Side-chain swaps in a minibinder against an Acinetobacter type VI secretion protein

The target was a type VI secretion protein from Acinetobacter.

Target sequence: MPISQYVAFLAFFICMTTYASESDDMDHHQKSAQEYLHNYGIAYCLSKAEHYREEAGIAMGGYFQLGQHGIDAQQHVRAYIDRQLEEHLGGYKNSPMQAYLMRCLEISYSEEYREHVADVLDHFKD

Starting binder sequence: DNYEGDPSREEKLEFLLEIAQNVVKWLVAVGAPAEQLASPVLIKNLRRVFTDEEIAEYIEELKEEHEYLKNQ

Here is the predicted structure of the unmutated complex.
Amino acid sequence: MPISQYVAFLAFFICMTTYASESDDMDHHQKSAQEYLHNYGIAYCLSKAEHYREEAGIAMGGYFQLGQHGIDAQQHVRAYIDRQLEEHLGGYKNSPMQAYLMRCLEISYSEEYREHVADVLDHFKD
Amino acid sequence: DNYEGDPSREEKLEFLLEIAQNVVKWLVAVGAPAEQLASPVLIKNLRRVFTDEEIAEYIEELKEEHEYLKNQ
Repeated sequence: MPISQYVAFLAFFICMTTYASESDDMDHHQKSAQEYLHNYGIAYCLSKAEHYREEAGIAMGGYFQLGQHGIDAQQHVRAYIDRQLEEHLGGYKNSPMQAYLMRCLEISYSEEYREHVADVLDHFKD
Repeated sequence: DNYEGDPSREEKLEFLLEIAQNVVKWLVAVGAPAEQLASPVLIKNLRRVFTDEEIAEYIEELKEEHEYLKNQ
């Protein structure tokens, strides 16, 4: 290999490592706000089930105060949750209950929901 | 990523009232004082629909609800 290719490759690698360092510092603030908005949405999800309505409401109040998000961010997360529940809400063969707890847990761990919360938070900064 | 236009004034009002009630329930549940109802985040959002005079009156109503729930 020509020596010039090695020099260009090393310079490229160094630039990429510097870029990654700046990204980490911003993640600390966004991670905290993202965590509260994420959990607000799951509390909202559970609030649809009569079994969880009261405590889910309490949790929604808490995540609003702790997360300090504007209502636009919360409305968008609620809309996402509503769509997920309309598309996929299962039941049980031998129970009249709808599977809200299982479905809300699936949403909570999904990469799609995590990315949605991050996008909403970024869109409605401040 | 992109959402449709803003919700109507009536939709925002209904949502803000729900938020305020959930905050009252939270503060009661954790044993926090009613003074925390005058939080910056709640007031900022109420200003989207209400005047400052209306907000002050509403906060006093929420403090009464807080006291009622605390004593149940």

Every effect reported here was calculated from a predicted structure, and neither structures nor outcomes were measured.

The first mutant combined lysine 25 to asparagine with asparagine 45 to valine and was disfavored by the calculation. Binder position 25 only grazed target Ile58 in either form. Asn45, in the binder's second helix, had rested against target Phe64, Gly70 and Ile71 and hydrogen-bonded to the Ile71 backbone. Valine, whose side chain cannot form that bond, retained only Phe64, making this swap the likelier cause.

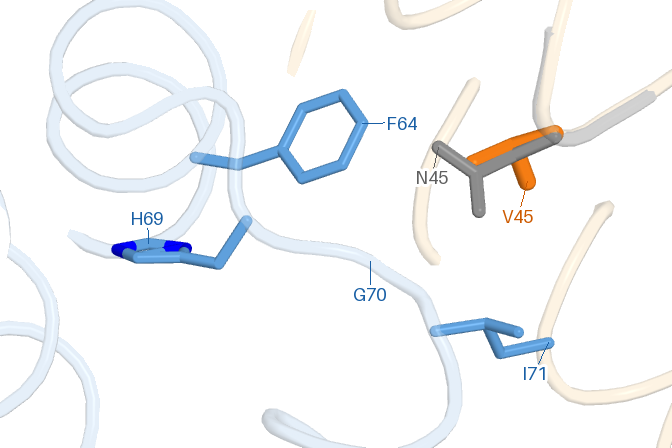
Asparagine 45 to valine near target Phe64, His69, Gly70 and Ile71, with the old side chain gray, the new one orange and target residues blue. These views use one predicted model apiece and draw its polar contacts as dashes; the description keeps to bonds found in a majority of the models.

Glutamate 4 to aspartate was predicted to be tolerated. Neither acid made a lasting target contact from this binder loop. A few contacts appeared elsewhere without evident benefit, and the starting sequence remained the working design.

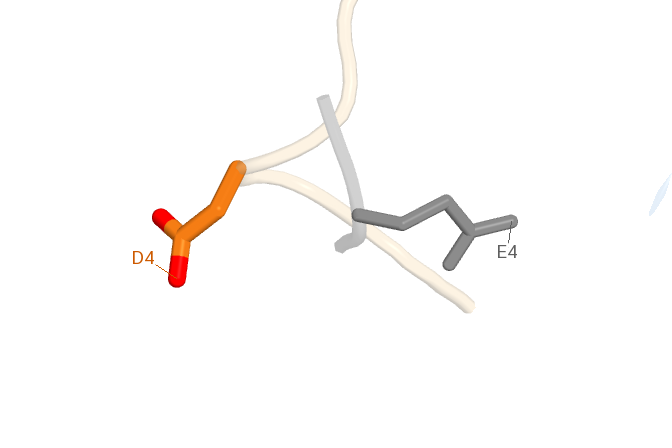
Glutamate 4 to aspartate, with no target residue close enough to draw.

Asparagine 22 to histidine, paired with leucine 42 to alanine, came out behind in the prediction. In the binder's first helix, His22 kept the contact with target Gly57 and added Met60. In the second helix, Ala42 lost leucine's contact with target Phe64, and binder Val23 also left that ring. Poorer hydrophobic cover of Phe64 may have outweighed the gain.

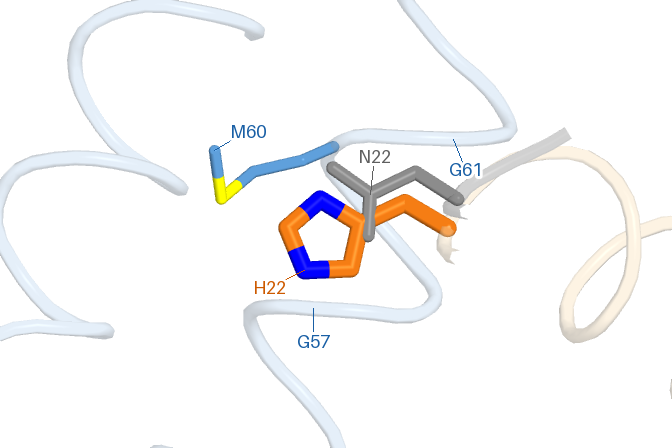
Asparagine 22 to histidine near target Gly57, Met60 and Gly61, with the old binder laid onto the new pose.

Swapping aspartate 1 to arginine and tyrosine 3 to asparagine left the prediction essentially unchanged. Binder position 1 had no stable contact with either charge. Asn3 gave up the tyrosine's contact with target His76, which apparently mattered little at this stage.

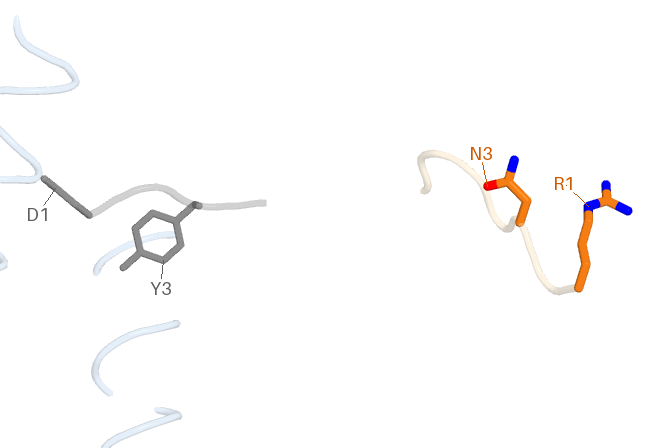
Aspartate 1 to arginine and tyrosine 3 to asparagine, with the old binder laid onto the new pose and no target residue within drawing range.

The calculation was also indifferent to phenylalanine 15 to tyrosine with valine 23 to threonine, both in the first helix. Tyr15 stayed against target Gln75 and Arg78 but lost Ile71 and Gln74. Thr23 lost target Phe64 but kept its packing on Gln65 and added a hydrogen bond to it, which may have offset the losses.

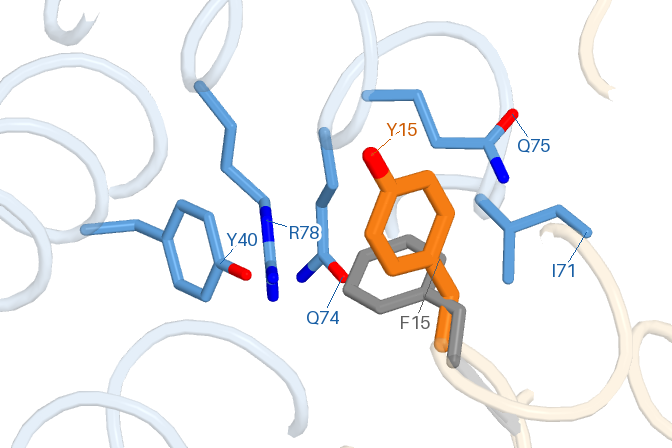
Phenylalanine 15 to tyrosine near target Tyr40, Ile71, Gln74, Gln75 and Arg78.

A mutant carrying glutamate 18 to alanine and asparagine 45 to glutamine was less likely to bind, by the model. Gln45 reproduced the asparagine's contacts, including the bond to the target Ile71 backbone. Ala18 removed the salt bridge from the first helix to target Arg78, the more obvious liability, although the swaps were not tested separately.

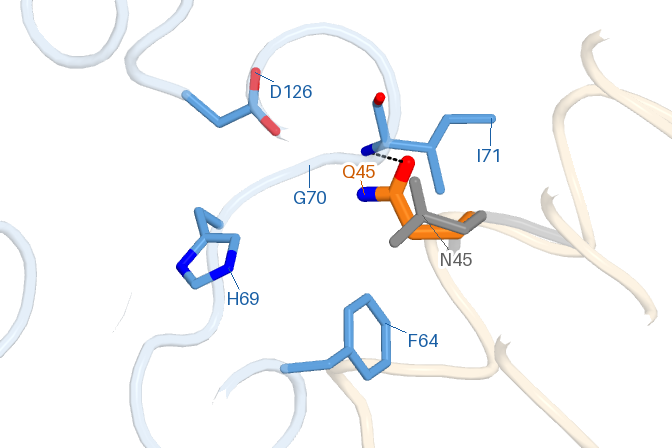
Asparagine 45 to glutamine near target Phe64, His69, Gly70, Ile71 and Asp126.

Tyrosine 3 to asparagine together with glutamate 18 to aspartate was expected to hurt. Asn3 again lost target His76, a loss tolerated earlier, which pointed toward position 18. Yet Asp18 still formed the salt bridge with target Arg78. The shorter acid may have made it with poorer geometry, but the contacts alone did not explain the result.

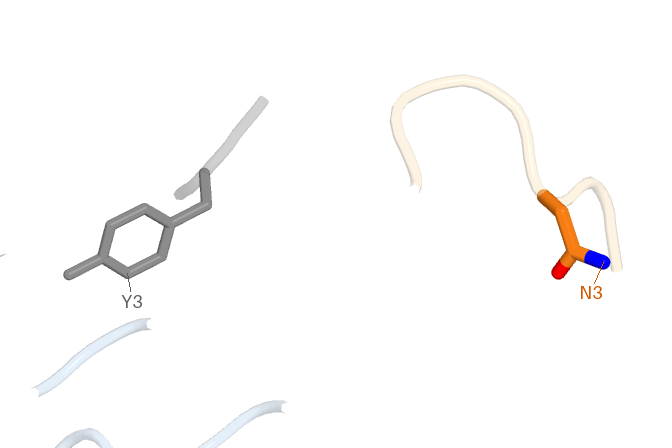
Tyrosine 3 to asparagine, with the old binder laid onto the new pose and no target residue near enough to show.

Asparagine 45 to tyrosine, made alone, was predicted to be damaging. The ring touched only target Ile71, giving up Phe64, Gly70 and the backbone hydrogen bond. The nearby salt bridge between binder Arg48 and target Asp72 also disappeared. This site appeared to suit a compact amide better than a bulky aromatic group.

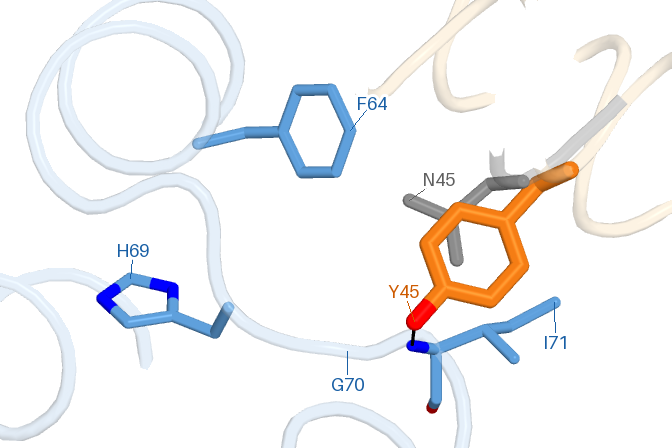
Asparagine 45 to tyrosine near target Phe64, His69, Gly70 and Ile71.

Leucine 16 to glutamate with glutamate 18 to isoleucine came out far behind in the prediction. The model could not place this binder reliably, so no new contacts could be assigned. Leu16 had lain against target Ile71, and Glu18 had paired with target Arg78. Putting a charge at a hydrophobic contact while removing a salt bridge plausibly upset both.

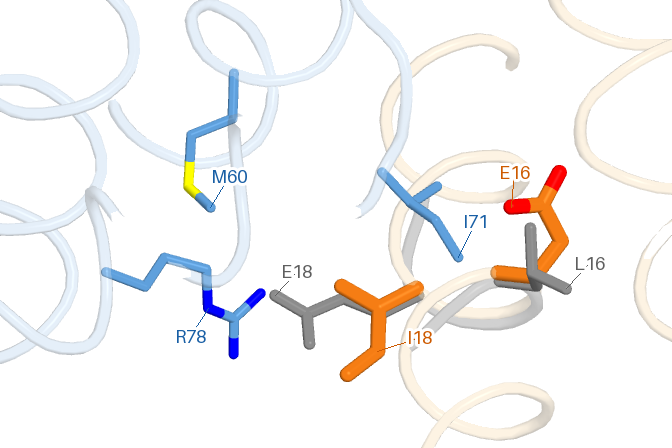
Leucine 16 to glutamate and glutamate 18 to isoleucine near target Met60, Ile71 and Arg78, with the mutant laid onto the earlier pose.

Lysine 44 to arginine made no appreciable difference to the calculation. This second-helix residue traded a hydrogen bond to the target Asp126 backbone for one to the Gln68 backbone, apparently an even exchange. The working design was still the starting sequence.

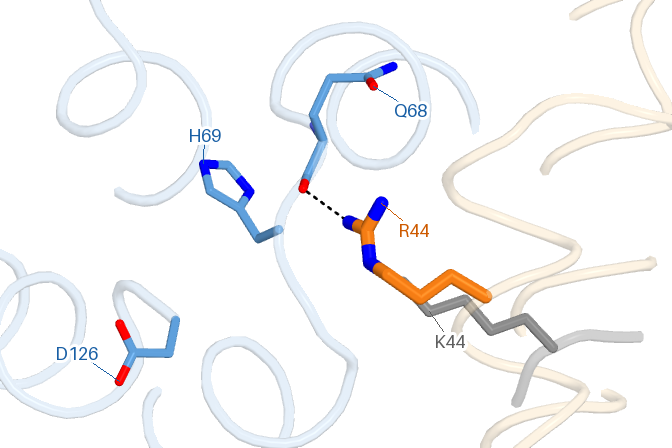
Lysine 44 to arginine near target Gln68, His69 and Asp126.

Asparagine 22 to arginine was favored by the calculation and entered the working design. The long side chain kept target Gly57 and reached Met60, despite approaching the like charge of target Arg78. Binder Ile19 shifted from target Ile71 to Tyr40, while Val23 gained target Gly61 and Trp26 gained target Leu66. Broader packing probably helped. The histidine mutant had shown the same gains, which cast further suspicion on its accompanying loss of Leu42.

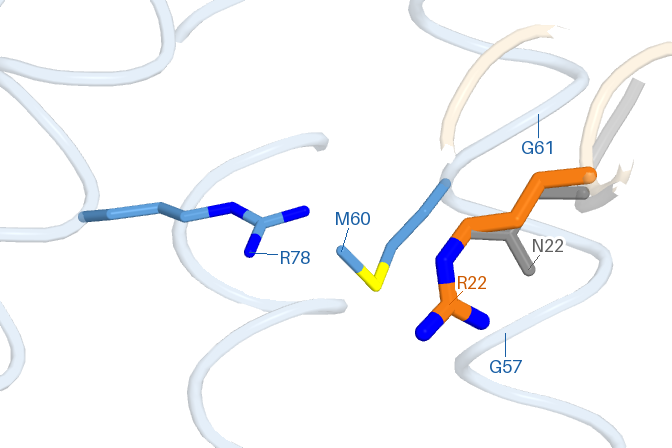
Asparagine 22 to arginine near target Gly57, Met60, Gly61 and Arg78.

Glutamate 4 to aspartate with valine 41 to glutamine came out ahead in the prediction, and both swaps were carried forward. Asp4 again had no lasting contact and had been neutral alone, so Gln41 was the probable source. In the second helix, it kept valine's packing on target Phe64 and Gln65, added Gln68, and hydrogen-bonded to the backbones of Phe64 and His69. Its amide could satisfy main-chain groups where a target helix gave way to a loop, as valine could not.

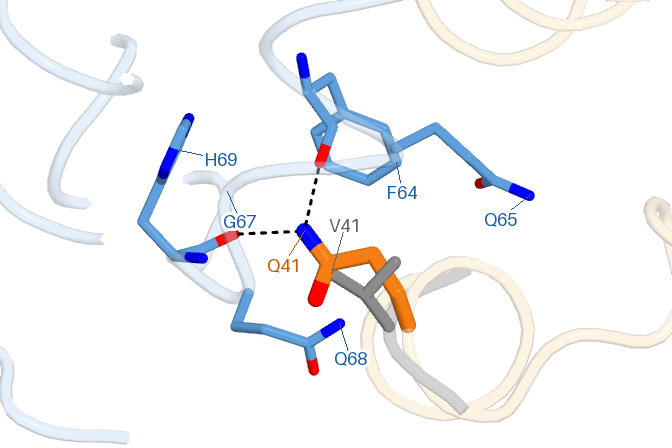
Valine 41 to glutamine near target Phe64, Gln65, Gly67, Gln68 and His69.

The calculation disfavored arginine 22 to glycine combined with alanine 29 to glutamate. Gly22 lost target Met60 and only skimmed Gly57, Ile58 and Gly61. Glu29 pressed more closely than alanine on target Ile58, but brought a charge to a nonpolar side chain. Either swap could have contributed, and glycine may also have weakened the first helix.

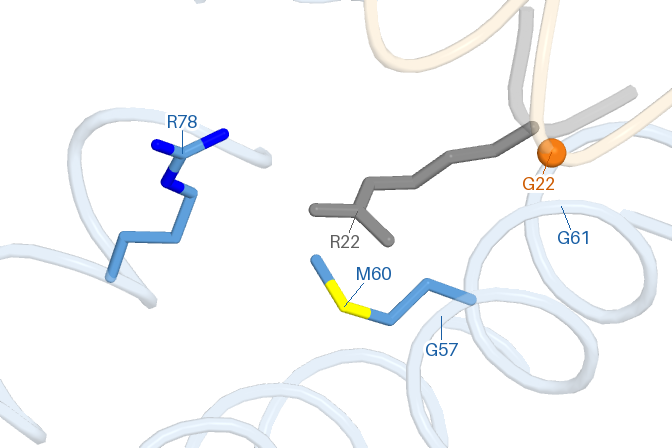
Arginine 22 to glycine near target Gly57, Met60, Gly61 and Arg78.

Proline 7 to phenylalanine with lysine 12 to glutamine was predicted to be advantageous, and the pair joined the working design. In the binder's opening loop, Pro7 had scarcely reached target Gln75, whereas Phe7 lay against Gln75 and His76. In the first helix, Lys12 had lacked a stable partner, whereas Gln12 contacted target Ile71 and hydrogen-bonded to Asp72. Both extended the interface, so neither could be credited alone.

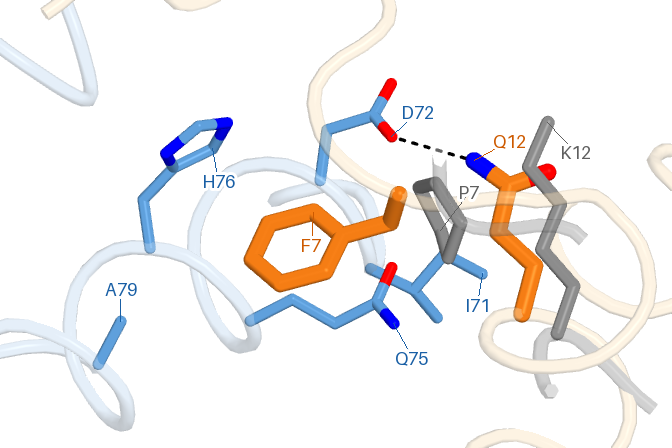
Proline 7 to phenylalanine and lysine 12 to glutamine near target Ile71, Asp72, Gln75, His76 and Ala79.

Alanine 29 to leucine was expected to hurt. The larger side chain packed against target Ile58, and binder Lys25 gained a salt bridge to target Glu54, but the pose shifted. Binder Ser39 lost its hydrogen bond to target Gln65, and Gln41 lost its packing and backbone bond with target Phe64. Added bulk at this end of the first helix seemed to displace more useful contacts.

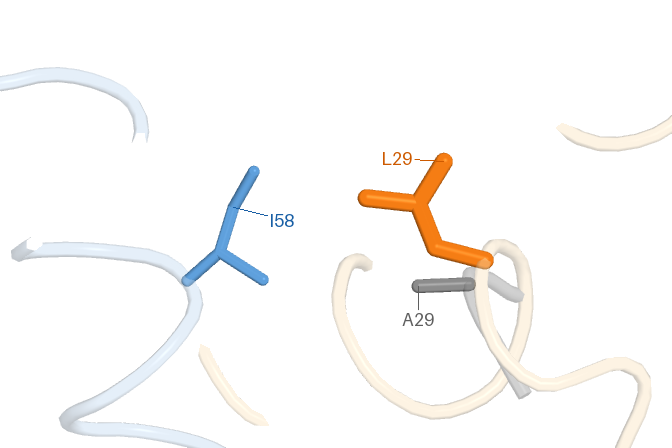
Alanine 29 to leucine near target Ile58, with the old binder laid onto the new pose.

Valine 23 to asparagine made the binder far less likely to bind, by the model. Valine had fitted against target Gly61, Phe64 and Gln65, and asparagine replaced that packing with a hydrogen bond to Gln65. Threonine, tolerated in an earlier double mutant, had also bonded to Gln65 but preserved valine's branched shape and some packing. Shape and nonpolar surface therefore seemed to matter more here than the bond.

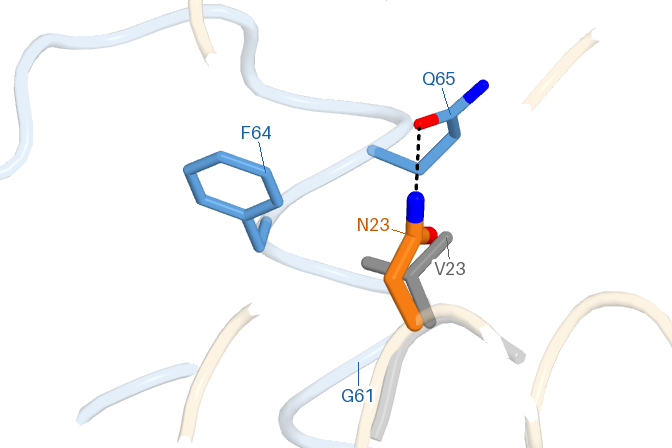
Valine 23 to asparagine near target Gly61, Phe64 and Gln65.

The best design carried Asp4, Phe7, Gln12, Arg22 and Gln41. It came out far ahead of the start in the prediction, with a confidently modelled interface.

Final binder sequence: DNYDGDFSREEQLEFLLEIAQRVVKWLVAVGAPAEQLASPQLIKNLRRVFTDEEIAEYIEELKEEHEYLKNQ

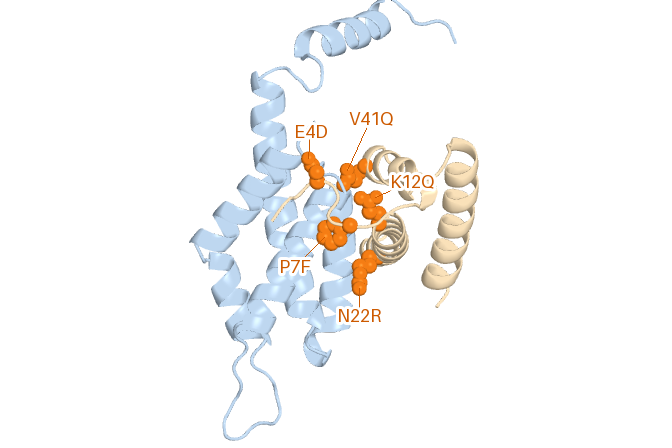
The final complex, with the target pale blue, the binder pale orange and side chains differing from the start as orange spheres.

Overall, the predictions favored nonpolar cover of target Phe64 and Ile71, supplied by binder Phe15, Leu16, Ile19, Val23 and Leu42, with Trp26 lying over target Gly61 and Gly62. Position 23 suited a small branched side chain, and position 22 a long one reaching target Met60. Amides at binder positions 41 and 45 matched the target backbone from Phe64 to Ile71, while Glu18 and Arg48 paired with target Arg78 and Asp72. An aromatic residue at binder position 7 and glutamine at 12 were favored together, extending contact along target Ile71 to His76.

The predictions argued against asparagine at binder position 23, tyrosine at 45 and added bulk at 29. Less certainly, because these swaps came in pairs, they also disfavored a charge at 16, glycine at 22, alanine at 42, valine at 45 and shortening or removing the acid at 18.